User: My target is a nuclear transport factor 2 family protein from a Candidatus Bathyarchaeota archaeon.

Target sequence: MIYCPNCGSQIDEADAFCRRCGFNIAQIRGALESPKEQEAVKSVIIQRIEGIRMRDAEAIRKLIDIDNYTKFDDWPPFERQGLDGLKREADALKVLKEYNYEISDLRIDIFGNTALASFIIRYRGRIRELDFNVRSRVTMVLAKVSDEWKIVHEHWSRFPEKEWVRRRFPFLY

Starting 66-residue minibinder: VLDEIERMVAEYQKIPNPTEDELNELMDRQINVVKTRMADSPKEEIQDMKLLLTQIFLVFYHQIQQ

Computed backbone of the complex, before any changes:
Amino acid sequence: MIYCPNCGSQIDEADAFCRRCGFNIAQIRGALESPKEQEAVKSVIIQRIEGIRMRDAEAIRKLIDIDNYTKFDDWPPFERQGLDGLKREADALKVLKEYNYEISDLRIDIFGNTALASFIIRYRGRIRELDFNVRSRVTMVLAKVSDEWKIVHEHWSRFPEKEWVRRRFPFLY
Amino acid sequence: VLDEIERMVAEYQKIPNPTEDELNELMDRQINVVKTRMADSPKEEIQDMKLLLTQIFLVFYHQIQQ
């Protein structure tokens, strides 16, 4: 249910203009979208990262628009990857021993059937006896396909500065 | 230390169809270099090296899975 922001009357989802006062609804319809779409996109994002923690490559694959997927990764190779990037990730998951993460600063912008999600992630893990602790900026583009949100693009960009730089020179951040 | 890691990678890359055991041996040798040559290094430099070694491992591991 949405209401005209100018006069408060209830408006139909198909209306371009408020029938009561003539306010241009189409111009602002993106801002009036249901919180349910925000939660649906967020759920896909969380499931995508949970798939890494659970080492479940098939769960991740189900969240992705396979025919249209590309990625810029925060691990080599850094060039654009397609489905080969999913294969590389699946191989890495075979040897991943531990994985924990924290997501912060999550923002989701919805433009009809396209969503832009951006956030910061800190993740820790171990492969063999080597541990890693990484912080990255992540952007995901999602498309609504057959009433489901699917990931079509990811960009994982590692922060260029070392953690100690951030602690000792906090004014840079 | 980086020159030594690089030489080890170059030697490994000469193996025509490396096995997972050969990759694990490369990794073990590289970890030993870090443990012996960087014992007194700052913790953050050791962590950076571990990240590099993990990146090297994953690239070669994926090639073996092909």

Where does the binder sit?

Expert: Its second and third helices cover a site where the target's W75, I127 and L130 offer nonpolar surface, bordered by charged residues such as D91, R128 and D131. Here, positions up to 66 are the binder's and higher numbers are the target's. All structures and outcomes are computed predictions, with nothing measured in a lab.

User: The first step is H62L. H62 touches K87 and R88 and hydrogen-bonds to D91. How does the variant bind compared with the parent sequence?

Expert: It is predicted to bind about as well, so H62 stays. Leucine lies against R88 and D91, and that packing may offset the lost hydrogen bond.

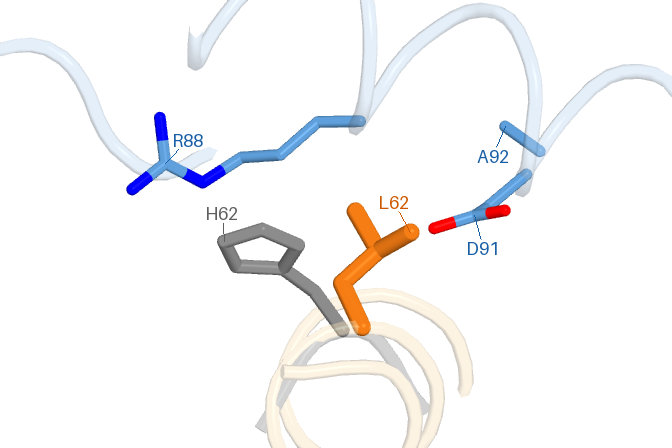
H62L near target R88, D91 and A92, with the old binder overlaid on the new pose (old side chain gray, new orange, target blue). Dashes in these pictures mark polar contacts in a single prediction; the discussion ignores those that don't recur across predictions.

User: D48 forms a salt bridge with K162. Does D48L make a weaker binder?

Expert: Not weaker, just about equivalent in the prediction, and it is not kept. Leucine meets W164 instead, perhaps compensating for the salt bridge.

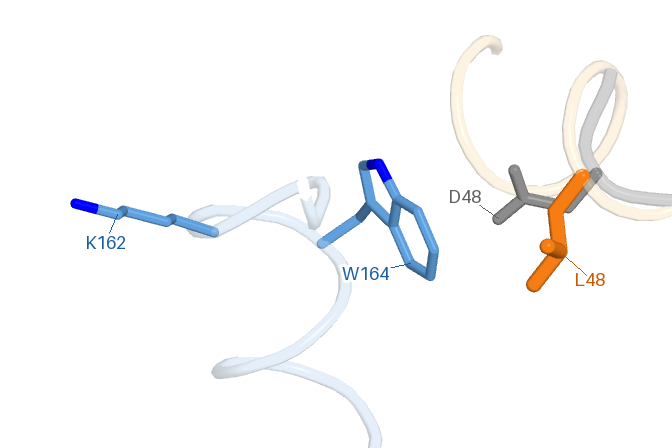
D48L beside target K162 and W164.

User: E44 touches W164, hydrogen-bonds to its backbone and pairs with R167. Which way does E44M move binding?

Expert: Sharply downward, as modelled. Methionine finds no stable partner, and Q47 loses its hydrogen bond to D131. These polar links probably steady the start of helix 3 in this design, which remains the parent sequence.

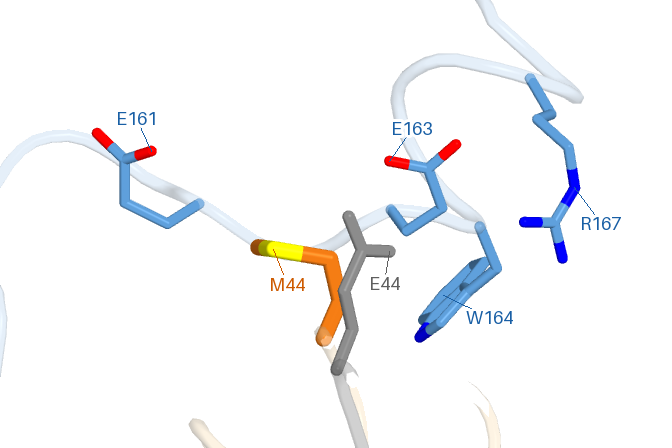
E44M with target E161, E163, W164 and R167.

User: L58 rests against W75, A92 and I127, while Q65 touches D91 and hydrogen-bonds to K94. What is the net effect of L58D with Q65M?

Expert: A large predicted loss, so both are dropped. The binder cannot be placed reliably. Burying a charge among nonpolar residues at 58 is a plausible cause, but this step does not separate the mutations.

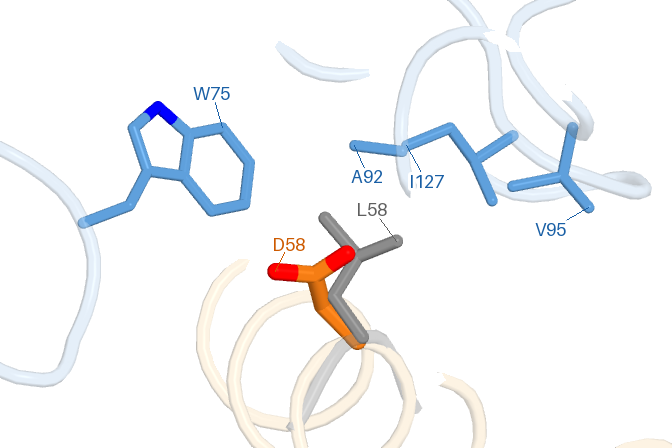
L58D overlaid on the earlier pose, among target W75, A92, V95 and I127.

User: Now L58V, at that same position, comes with D40N, in a loop with no steady target contact. Stronger or weaker?

Expert: Stronger, by prediction, and this becomes the parent sequence. Valine keeps W75 and A92 but gives up I127, while L51 gains V134 and T54 gains F132. N40 stays unengaged. A smaller side chain at 58 may let the helix settle differently, though neither mutation can be credited alone.

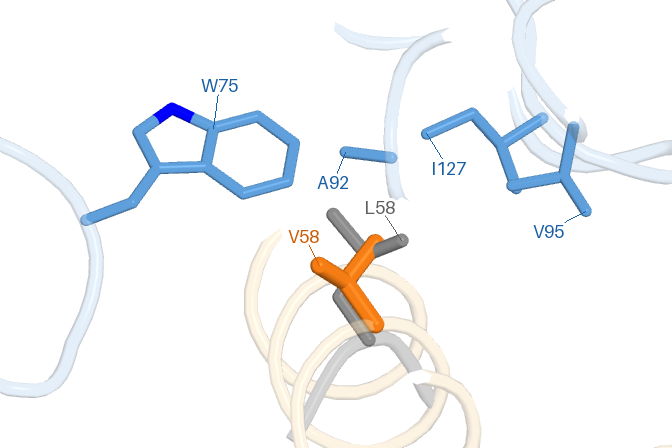
L58V among target W75, A92, V95 and I127.

User: L51 contacts W75, V134 and R158, and Q55 contacts W75 and P76. Does L51F with Q55E bind less well?

Expert: No, it is expected to bind about as well, and the parent sequence stands. F51 adds F132 and E55 pairs with R158, but the K50 salt bridge to D131 and the E44 hydrogen bond to W164 disappear. The gains and losses may cancel.

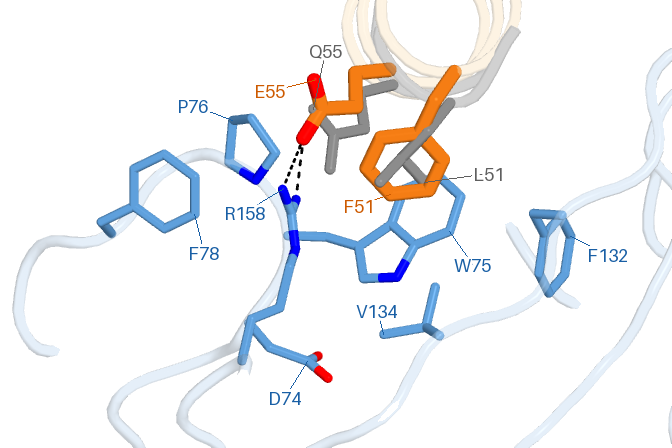
L51F and Q55E with target W75, P76, F132, V134 and R158.

User: Return to H62, beside K87, R88 and D91. How does H62W compare with the parent sequence?

Expert: It is predicted to bind far more weakly and is discarded. Tryptophan touches P77 and R88, the D91 hydrogen bond goes, and the binder shifts. Since leucine is tolerated without that bond, bulk is the likelier problem.

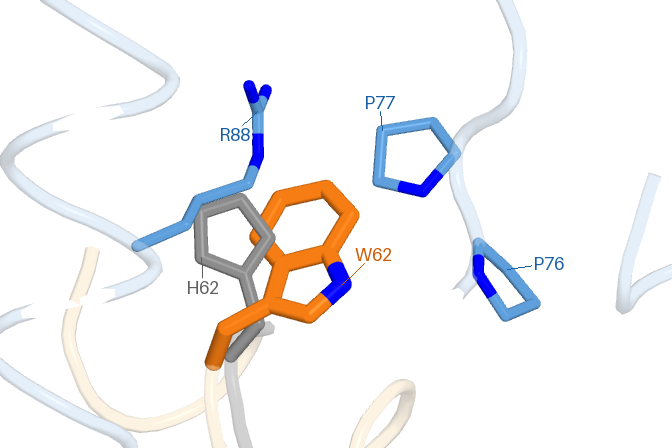
H62W near target P76, P77 and R88, with the old binder overlaid on the new pose.

User: Q55 lies on W75 and P76, and Y61 on D91 and V95. Does Q55N with Y61Q weaken binding?

Expert: Yes, greatly, in the prediction, so neither is kept. N55 retains its neighbors, adds L172 and hydrogen-bonds to R158, but Q61 has no lasting contact. Losing the tyrosine's packing may be responsible, although that mutation is not tested alone.

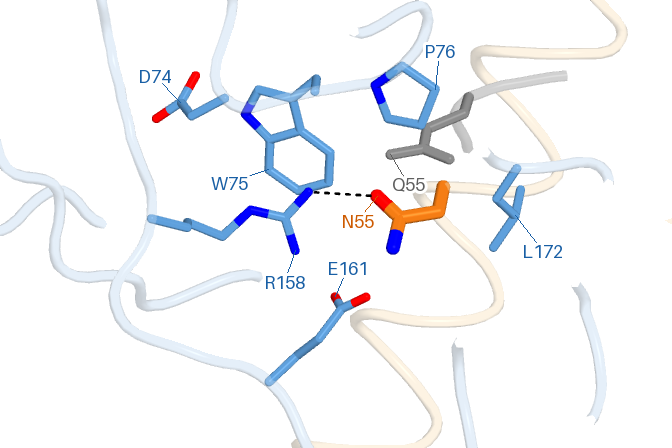
Q55N with target W75, P76, R158 and L172.

User: Q65 touches D91. In which direction does Q65W take binding?

Expert: Downward: predicted binding deteriorates, and Q65 stays. Tryptophan makes no steady contact, and the distant K50 salt bridge to D131 is lost. A large ring probably suits this charged edge poorly.

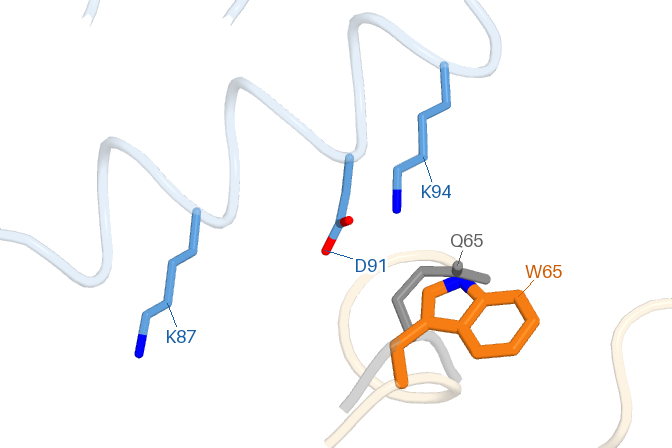
Q65W near target K87, D91 and K94.

User: T54 sits against W75, I127 and F132. What is the net effect of T54A?

Expert: A net gain in computed binding, so A54 joins the parent sequence. Alanine touches W75 and L130, while L51 gains F132 and L53 gains L130. Removing a branched, partly polar side chain likely lets the helix fit this nonpolar patch more closely.

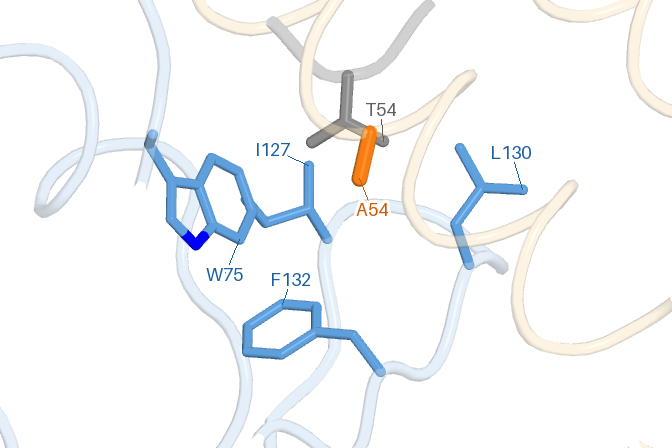
T54A among target W75, I127, L130 and F132.

User: In helix 2, I31 contacts E129 and L130. Is I31L stronger or weaker?

Expert: Weaker, as modelled, so I31 remains. Leucine keeps E129 but loses L130, suggesting that isoleucine's branching fits better. E44 regains W164 and R167, apparently without making up the difference.

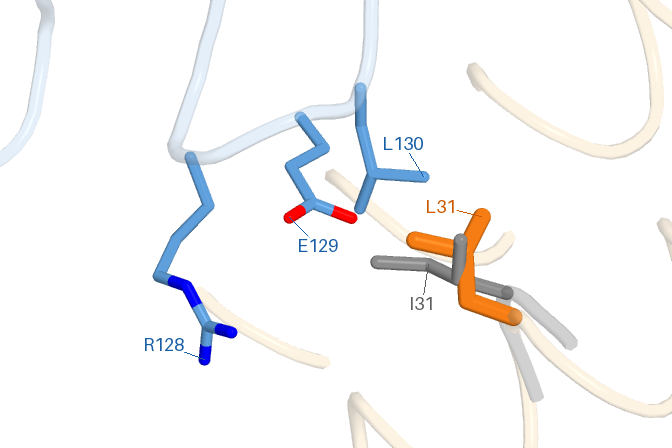
I31L beside target R128, E129 and L130.

User: Q55 still rests on W75 and P76. Does Q55F bind less well than the parent sequence?

Expert: Yes, far less well by prediction, and it is dropped. No dependable binding arrangement emerges, so contacts cannot explain the loss. The rigid ring may simply be too large beside this target loop.

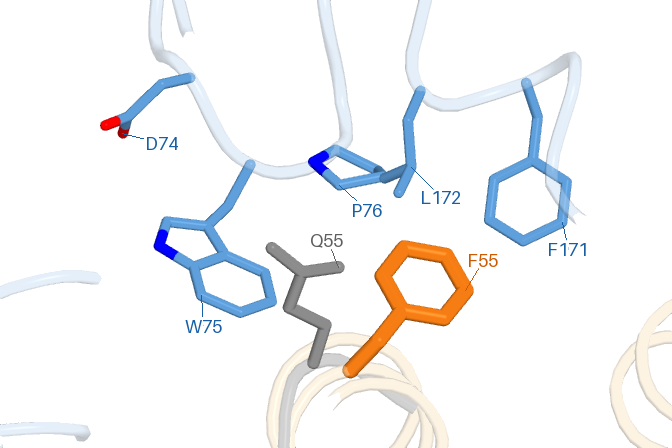
Q55F with target D74, W75, P76, F171 and L172.

User: V34, in helix 2, has no stable contact, and V58 touches W75 and A92. How does V34M with V58L compare?

Expert: Predicted binding is about the same, so both valines stay. M34 only grazes L130, and L58 recovers I127 while L51 loses F132 and V59 loses P76. Alongside A54 and M34, leucine thus seems acceptable at 58.

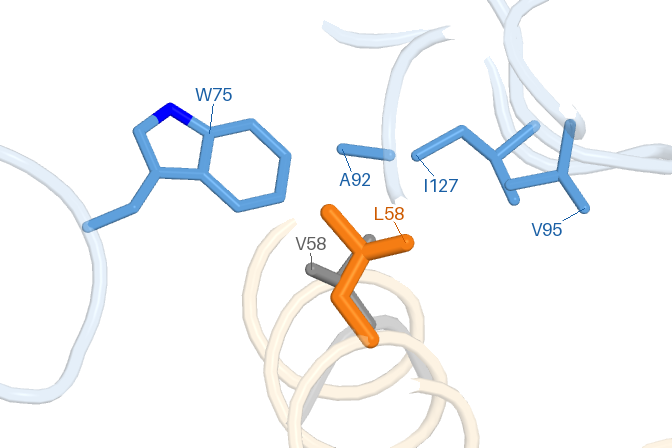
V58L among target W75, A92, V95 and I127.

User: E22, in helix 2, has no steady target partner. Does E22D make a weaker binder?

Expert: No, a roughly equivalent one in the prediction, and E22 stays. Aspartate keeps the charge and is likewise unengaged, which probably explains the result.

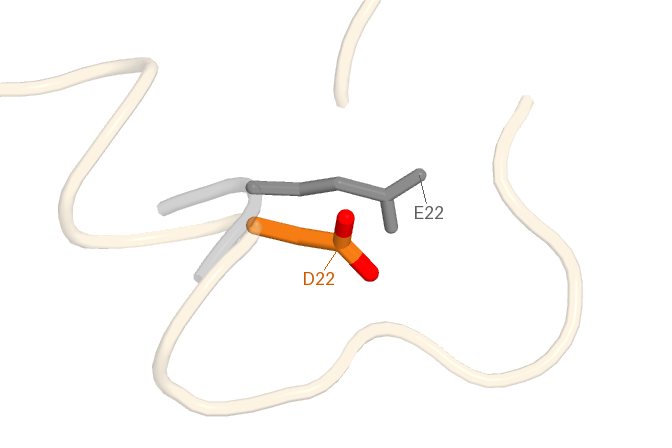
E22D, with no target residue near enough to draw.

User: A39 lies in a loop, off the interface. Which way does A39K move binding?

Expert: No clear change is predicted, and it is not adopted. Lysine's added charge seems too distant from the target to matter.

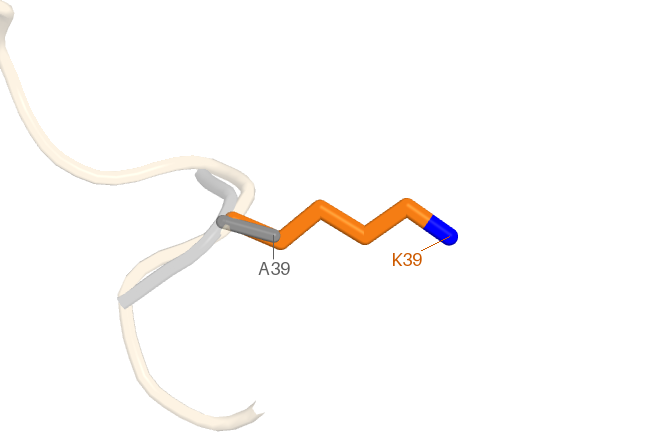
A39K, with no target residue close enough to show.

User: K43, early in helix 3, also lacks a stable contact. What is the net effect of K43E?

Expert: Essentially none, as computed, so K43 stays. Glutamate finds no partner either, suggesting that the target is indifferent to charge here.

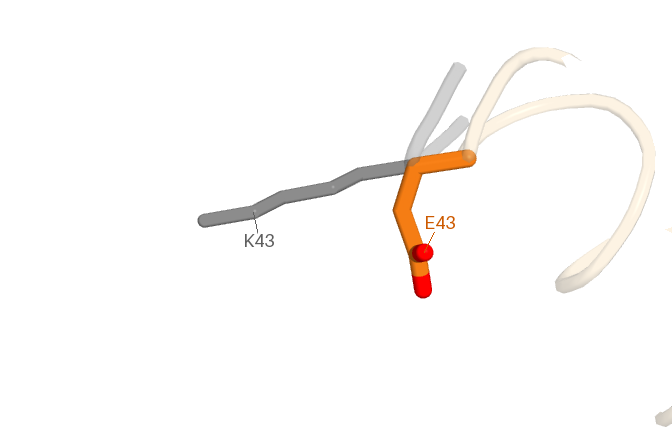
K43E, with no target residue within drawing range.

User: I5, in helix 1, has no steady contact, while F57 lies against V95, I127 and R128. Is I5M with F57Q stronger or weaker?

Expert: Much weaker, by prediction, and both are rejected. The binder's placement becomes uncertain. Replacing a well-packed ring with a polar amide is the likely cause, though I5M may contribute.

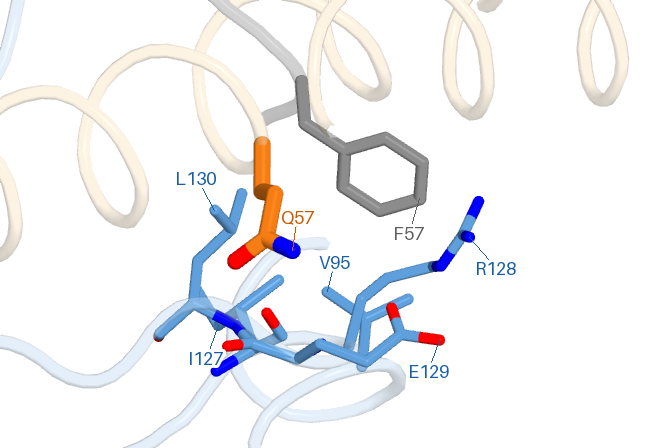
F57Q overlaid on the earlier pose, near target V95, I127, R128 and L130.

User: Which design is best overall?

Expert: The one carrying D40N, T54A and L58V, which is predicted to bind far better than the start.

Final sequence: VLDEIERMVAEYQKIPNPTEDELNELMDRQINVVKTRMANSPKEEIQDMKLLLAQIFVVFYHQIQQ

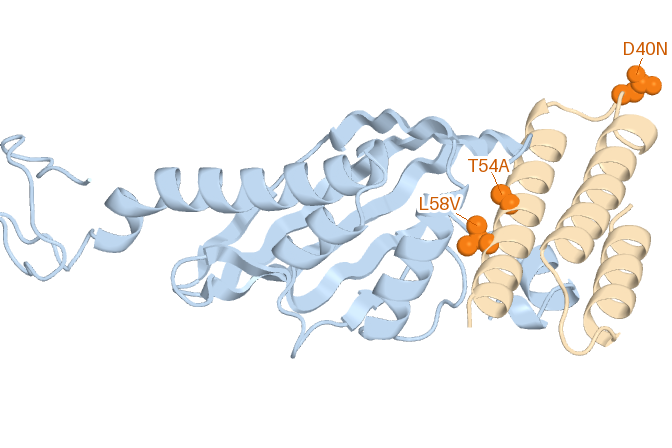
The final complex, with the target pale blue, the binder pale orange and the side chains that differ from the start as orange spheres.

User: What does this target want from a binder?

Expert: The predictions favor a closely fitting nonpolar face on helix 3 around the target's W75: leucine at 51, small alanine at 54 and an aliphatic residue, valine or leucine, at 58. Aromatic F57 and Y61 cover V95 and appear worth keeping, though that evidence comes from paired mutations. On helix 2, isoleucine at 31 is preferred for reaching L130.

Polar partners surround this core in the final model. N24 and D28 engage R128, Q47 and K50 engage D131, D48 pairs with R158 and K162, and H62 hydrogen-bonds to D91, although leucine is tolerated at 48 or 62 in the starting design. Positions 22, 39 and 43 accept the substitutions tried.

The predictions argue against large aromatic rings at 55, 62 and 65, against methionine at 44, at least in the starting design, and probably against a charge at 58 or a polar amide at 57 or 61.